# Fitting an antibody to a Campylobacteraceae cell division protein

The surface our antibody covers is mostly helical, with an acidic stretch on one side and basic and aromatic side chains on the other. It belongs to a cell division protein from Campylobacteraceae.

Here is the target: MNQNEINDLMYEVSVLLEAVLYFAGVDKKYLRKAAEVYVEMIDEALDDKDLKGVDEVIEVVKFLKADHPEFFKK

And here is the starting Fv: VH: QVQLQESGPGLVKPSQTLSLTCSFSGFSSDPDKRVFGWIRQPSGKGLEWLAHIRFKDIKLYNPSLKSRLTISKDTSKNQVSLKITSVTAADTAVYFCAHLKSGPYYPDYWGQGTLVTVSS VL: DIQMTQSTSSLSASVGDRVTITCRASQSIYADLNWYQQKPGKAVKLLIYYAEILQSGVPSRFSGSGSGTDYTLTISSLQQEDFATYFCQQSINGIITFGQGTKLEIK

Co-folded model of the target and the binder:
Amino acid sequence: MNQNEINDLMYEVSVLLEAVLYFAGVDKKYLRKAAEVYVEMIDEALDDKDLKGVDEVIEVVKFLKADHPEFFKK
Amino acid sequence: QVQLQESGPGLVKPSQTLSLTCSFSGFSSDPDKRVFGWIRQPSGKGLEWLAHIRFKDIKLYNPSLKSRLTISKDTSKNQVSLKITSVTAADTAVYFCAHLKSGPYYPDYWGQGTLVTVSS
Amino acid sequence: DIQMTQSTSSLSASVGDRVTITCRASQSIYADLNWYQQKPGKAVKLLIYYAEILQSGVPSRFSGSGSGTDYTLTISSLQQEDFATYFCQQSINGIITFGQGTKLEIK
């Protein structure tokens, strides 16, 4: 896989995360920042939890909602 | 209630290493998961972020100063520390310790600051 | 690095005035913009985060607005205790930069 293909895949993953956050209730104006905070909080959110696959993503989104409610639509 | 208190040498000679310590208290959650950092302000000038340290000892430094900075944390003593090597007069400033909001990393609580003067 | 510019370094006003302080980023910062108040001898205080959200304990006369590169802090009816220096700040990708500050003085 060359660098252009890696960059394209990373872009696709990042916009999919923003879409997940949008449908989880994140206000559109915060989507980019919420995605950044999601990535930074993965280790904290999953600490001492035996989760795998999509359950990891669900747990980080739940953690984000609890810890950063300001990103979410009322 | 959250408290942050800076401690420093007051006066440092050029070319030496400046060492700062911040004592923190009043956090209800695990301090190892909290984010602490350092910001400085030369007299009559703006604020300059220096570094922060977060969970699992992950550090981020101001890129323009990275080669001279070392941040560390000792949660058993409730302290965060900063070292700046090879100081010059340009490093004279009030130095602030801060707690940063985890994730977005903005300072939400600040110490009172401690003045450090670099003078021959 | 994202540069934050406060075009006004000093602003004079009277108690009761409506005051607006502006801040411009060198590129879009997606509302990742905070406002701080600094008084001599006191800890710096967070006022507004994410451009418009009031920090707990901050009086409601303070408000923030803006998007993209242009942001404002407004004090709707200036009080004696509001004379201070105000800084904007961004933290895109964890790299923190501040505006140079706007000093609000008694007219």

Numbering runs sequentially along each chain, with VH marking the heavy variable domain and VL the light. At the outset, VH faces target E40, D43, E44, D47 and H68, while VL covers the region from target K29 to E36, along with E70 and F71.

Every structure and outcome we discuss is computed rather than measured.

## VL: I to H at position 53

We begin with I to H at VL position 53, which is predicted to improve binding over the start. Isoleucine simply rests against target E70. Histidine keeps that contact and adds hydrogen bonds to the E70 backbone and target Y30, while VL A31 and Y50 also engage that tyrosine. A polar ring seems better suited to these partners, and this design becomes the running best.

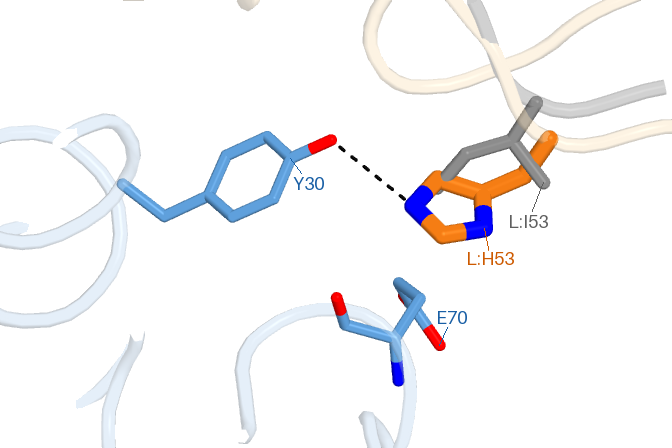
I to H at VL position 53, with the old side chain gray, the new one orange, and target Y30 and E70 blue. Throughout, dashed lines are the polar contacts of just the one model drawn; only those that persist from model to model count as bonds in the text.

## VH: F to H at position 55

Next, F to H at VH position 55 is predicted to impair binding. Phenylalanine lies across target D43, E44 and D47, whereas histidine only grazes D47, and VH Y105 loses its hydrogen bond to target E40. Even acidic side chains offer carbon atoms for packing, which the larger ring probably covers better. We keep phenylalanine.

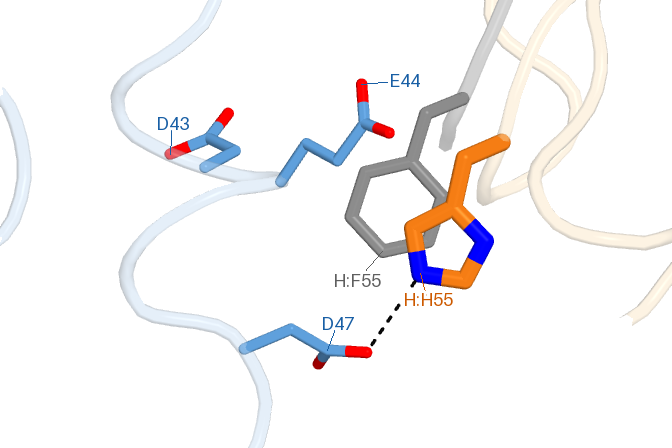
F to H at VH position 55, beside target D43, E44 and D47.

## VH: G to S at position 103

Changing G to S at VH position 103 is predicted to impair binding severely. Glycine sits lightly against target V37, E40 and M41. With serine, the complex cannot be modelled reliably, so we have no new contacts to interpret. Perhaps this loop, CDR-H3, needs a backbone shape that glycine adopts easily. Glycine stays.

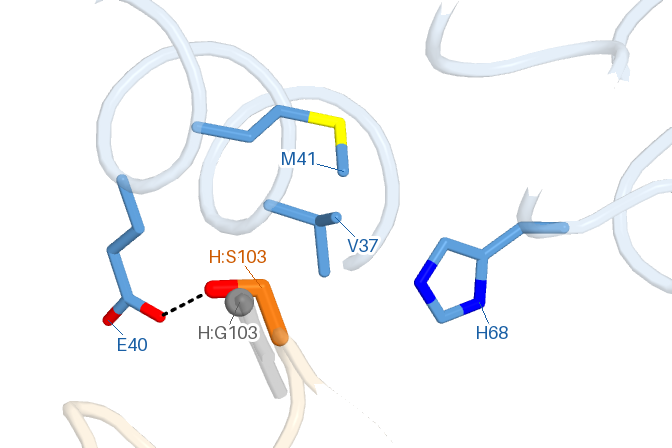
G to S at VH position 103, with target V37, E40, M41 and H68.

## VH: I to K at position 58

Now take I to K at VH position 58, a mutation predicted to improve binding. Isoleucine has no consistent partner on the target. Lysine, longer and positively charged, forms a salt bridge with target D43, and VH K56 settles against the same residue. Matching this acidic edge likely explains the gain, and we carry lysine forward.

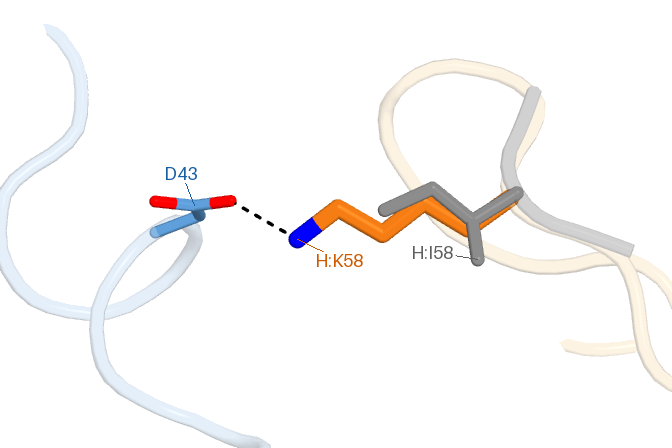
I to K at VH position 58, beside target D43.

## VL: A to M at position 31

A to M at VL position 31 is predicted to improve binding. Alanine touches target Y30, while methionine extends over both K29 and Y30. The added packing appears to outweigh a lost backbone hydrogen bond between VL S91 and target K33. Methionine joins the running best.

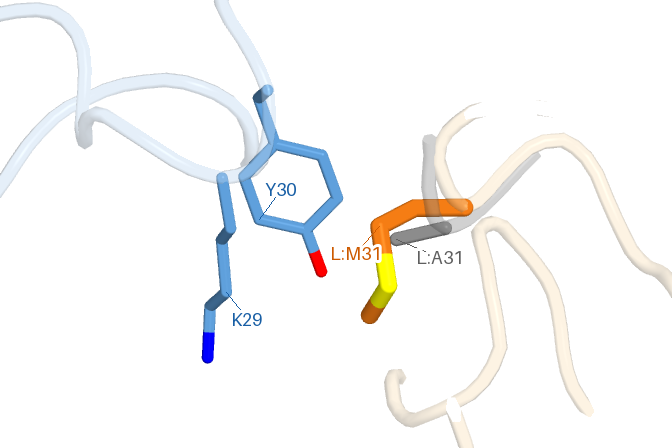
A to M at VL position 31, with target K29 and Y30.

## VL: E to M at position 52

At VL position 52, E to M is predicted to impair binding. In the running best, glutamate makes a salt bridge with target K29 and a hydrogen bond to target Y30. Methionine gives up both and merely leans on K29, apparently a poor exchange. We retain glutamate.

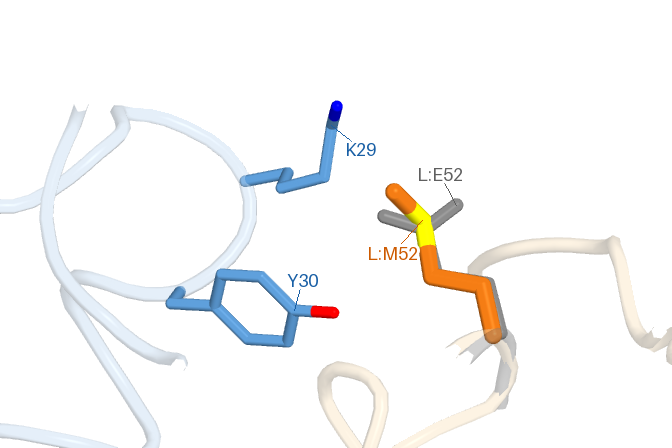
E to M at VL position 52, near target K29 and Y30.

## VH: Y to I at position 105

This design carries Y to I at VH position 105, which is predicted to impair binding sharply. Tyrosine both lies against target E40 and hydrogen-bonds to it. Isoleucine, shorter and without a hydroxyl, hardly reaches it. VH S102 also loses its hydrogen bond to target E44, and VH P104 its packing against target H68, suggesting a wider disturbance of the loop. Tyrosine remains.

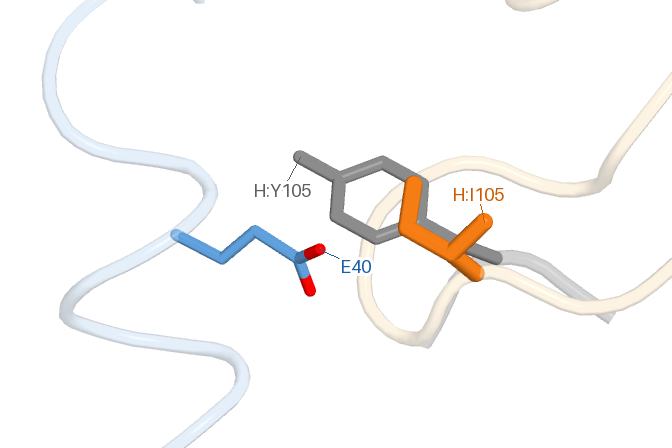
Y to I at VH position 105, beside target E40.

## VH: P to G at position 104

One residue away, P to G at VH position 104 is predicted to improve binding. Proline rests on target V37 and H68. Glycine only brushes those two and target K33, and the hydrogen bond from VH S102 to target E44 disappears. So the contacts do not explain the gain. Removing the rigid ring may let the loop sit more comfortably, and glycine enters the running best.

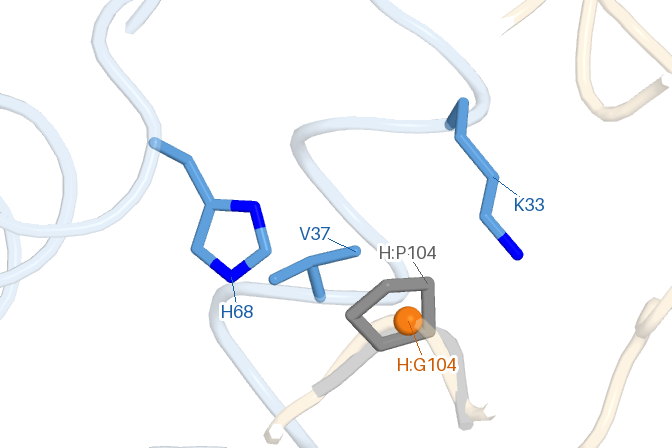
P to G at VH position 104, with target K33, V37 and H68.

## VH: G to L at position 104

From there, G to L at VH position 104 is predicted to impair binding greatly. Leucine turns glycine's faint contacts with target V37 and H68 into real packing, but VH K101 loses its salt bridge with target D67. Bulk here may displace the rest of the loop. We stay with glycine.

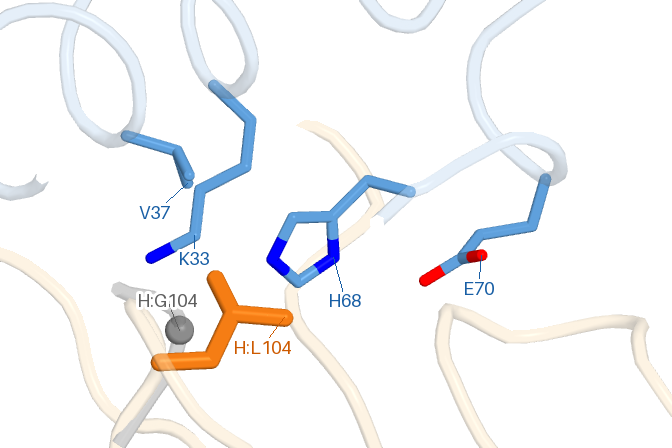
G to L at VH position 104, among target K33, V37, H68 and E70.

## VH: G to Y at position 103

Back at VH position 103, G to Y is predicted to impair binding. Where glycine makes little contact, tyrosine lies against target E40, M41 and E44 and hydrogen-bonds to E44. Elsewhere, VH K56 gains a salt bridge with target D47, but VH K33 loses its own, and VH F55 slips off target D43. That rearrangement, or the loss of glycine's flexibility, may cost more than the new contacts return. The running best stands.

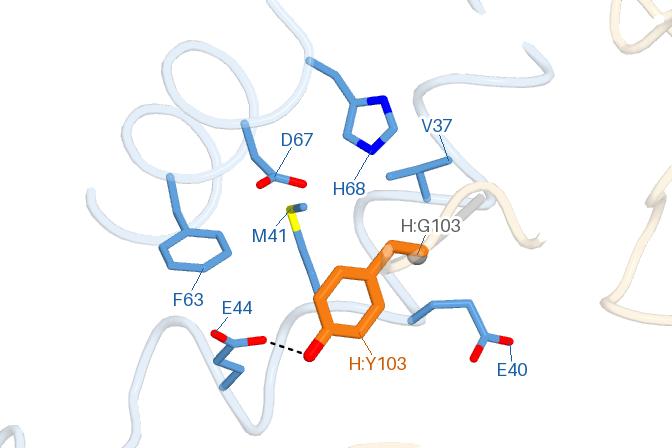
G to Y at VH position 103, with target residues including V37, E40, M41 and E44.

## VL: Y to W at position 30

With Y to W at VL position 30, predicted binding is about the same. Both rings rest against target R32, although only tyrosine hydrogen-bonds to it. The mutation also leaves VL D32 close to the similarly charged target E36. Aromatic packing may matter more here than the hydrogen bond. We keep tyrosine.

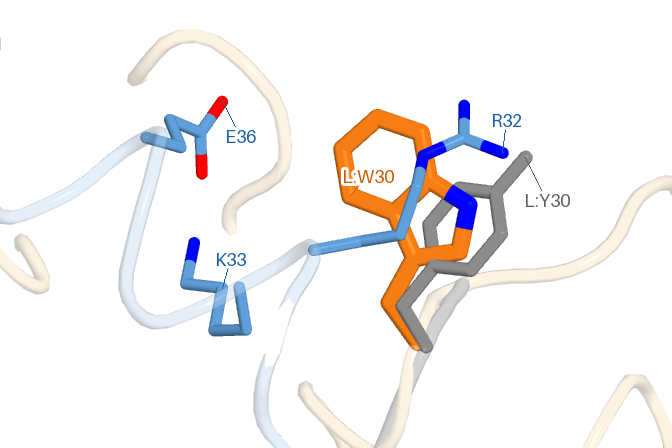
Y to W at VL position 30, near target R32, K33 and E36.

## VL: D to E at position 32

D to E at VL position 32 is predicted to impair binding substantially. Either acid packs against target K33 and forms a salt bridge with it. Glutamate, however, is one carbon longer and brings its negative charge close to target E36. Repulsion is the likely penalty, so aspartate stays.

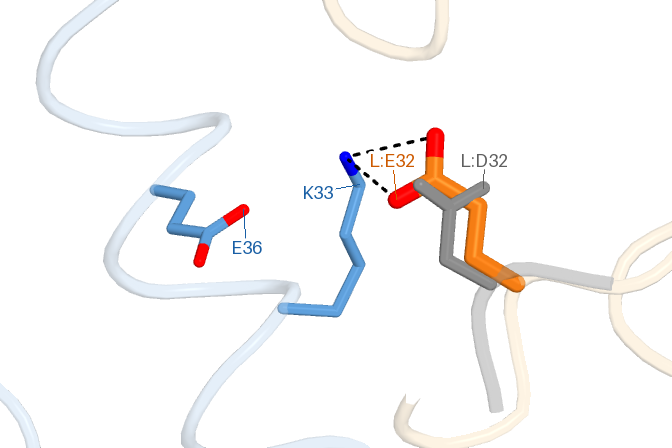
D to E at VL position 32, beside target K33 and E36.

## VL: S to D at position 91

Moving to VL position 91, S to D is predicted to leave binding essentially unchanged. Serine skims target K33 and E36. Aspartate makes a salt bridge with that lysine, and VH S102 regains its hydrogen bond to target E44. Since VL D32 already pairs with target K33, a second acid may add little. We retain serine.

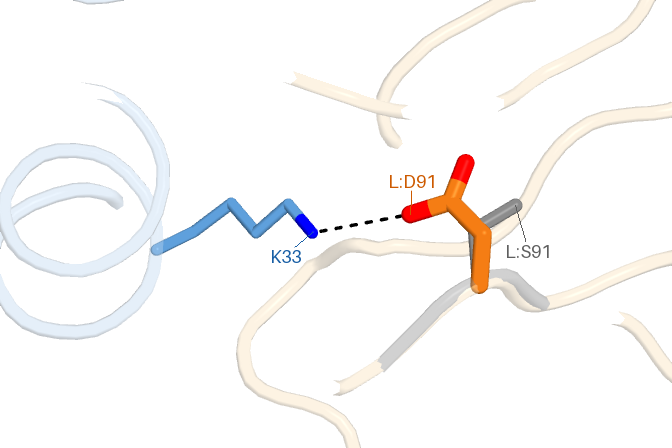
S to D at VL position 91, with target K33.

## VH: S to V at position 102

S to V at VH position 102 makes little difference to predicted binding. The backbone hydrogen bond to target H68 survives. Valine adds packing against target E44 as VH K33 loses it, and VH K56 gains a salt bridge with target D43. These exchanges seem to balance, and serine stays in the running best.

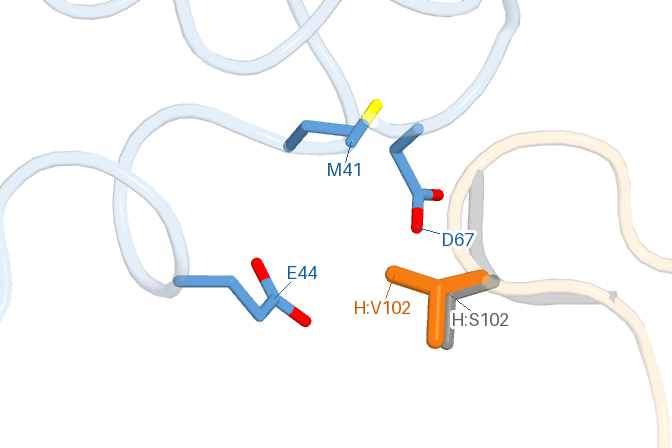
S to V at VH position 102, near target M41, E44 and D67.

## VH: G to W at position 104

Consider G to W at VH position 104, which is predicted to impair binding severely. Tryptophan presses against target K33, V37 and F71, where glycine makes only glancing contact with the surface. The added contacts do not explain the loss. But glycine also outranks proline and leucine, suggesting a need for minimal bulk or backbone freedom. We keep it.

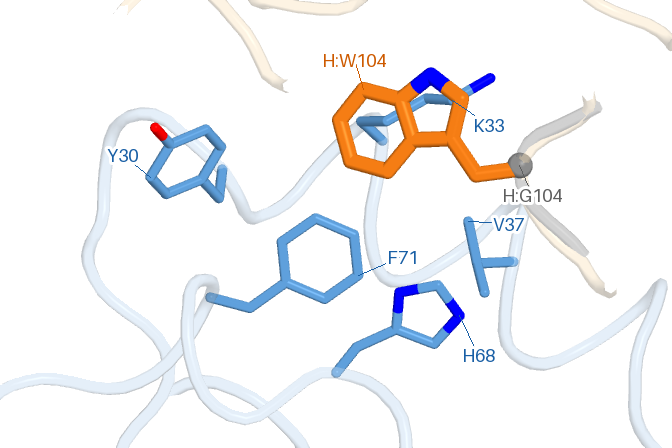
G to W at VH position 104, among target Y30, K33, V37, H68 and F71.

## VH: Y to R at position 105

The mutation Y to R at VH position 105 is predicted to impair binding. Arginine replaces tyrosine's packing and hydrogen bond at target E40 with salt bridges to E36 and E40, and VH R54 gains one to target E44. Yet the new arginine also approaches the positive target K33, and VH S102 loses its backbone hydrogen bond to target H68. Those costs, with the missing ring, probably dominate. Tyrosine stays.

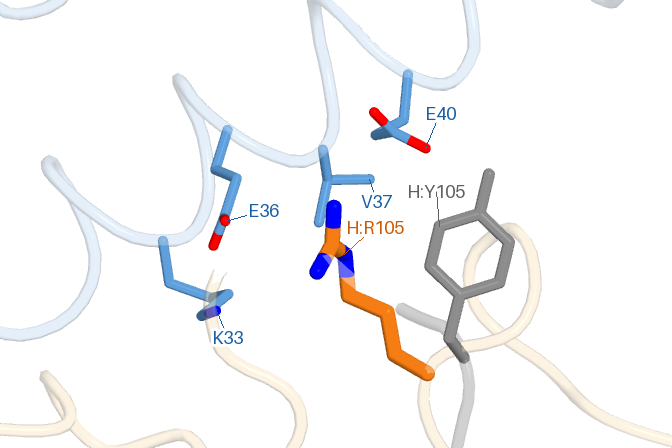
Y to R at VH position 105, with target K33, E36, V37 and E40.

## What this target wants from a binder

The best design overall combines I to K at VH position 58, P to G at VH position 104, A to M at VL position 31 and I to H at VL position 53. Together they are predicted to improve binding greatly over the start, with a confidently modelled interface.

Here is its sequence: VH: QVQLQESGPGLVKPSQTLSLTCSFSGFSSDPDKRVFGWIRQPSGKGLEWLAHIRFKDKKLYNPSLKSRLTISKDTSKNQVSLKITSVTAADTAVYFCAHLKSGGYYPDYWGQGTLVTVSS VL: DIQMTQSTSSLSASVGDRVTITCRASQSIYMDLNWYQQKPGKAVKLLIYYAEHLQSGVPSRFSGSGSGTDYTLTISSLQQEDFATYFCQQSINGIITFGQGTKLEIK

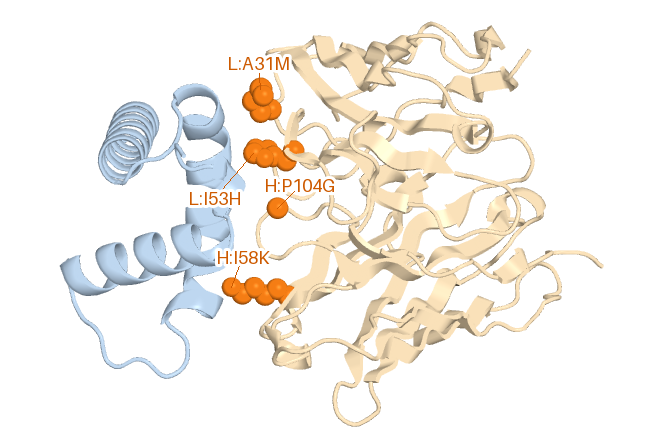
The whole final complex, with the target pale blue, the binder pale orange, and side chains that differ from the start as orange spheres.

On the acidic side, the predictions favor positive charges alongside aromatic rings. VH K33, R54, K58 and K101 pair with target D47, E40, D43 and D67, respectively. VH F55 spans target D43, E44 and D47, while VH Y105 offers target E40 both a ring and a hydroxyl. At VH positions 103 and 104, glycine fares best among the residues tried.

Around target K29, Y30 and E70, the predictions favor a long nonpolar side chain at VL position 31, an acid at 52 and a hydrogen-bonding ring at 53. The aromatic VL Y30 and Y50 supply further packing, and the short acid VL D32 suits target K33.

They argue against adding side chains at the two glycines, giving up the large rings of VH F55 and Y105, or neutralizing VL E52. And take care near target K33 and E36, where a charge that attracts one can end up repelling the other.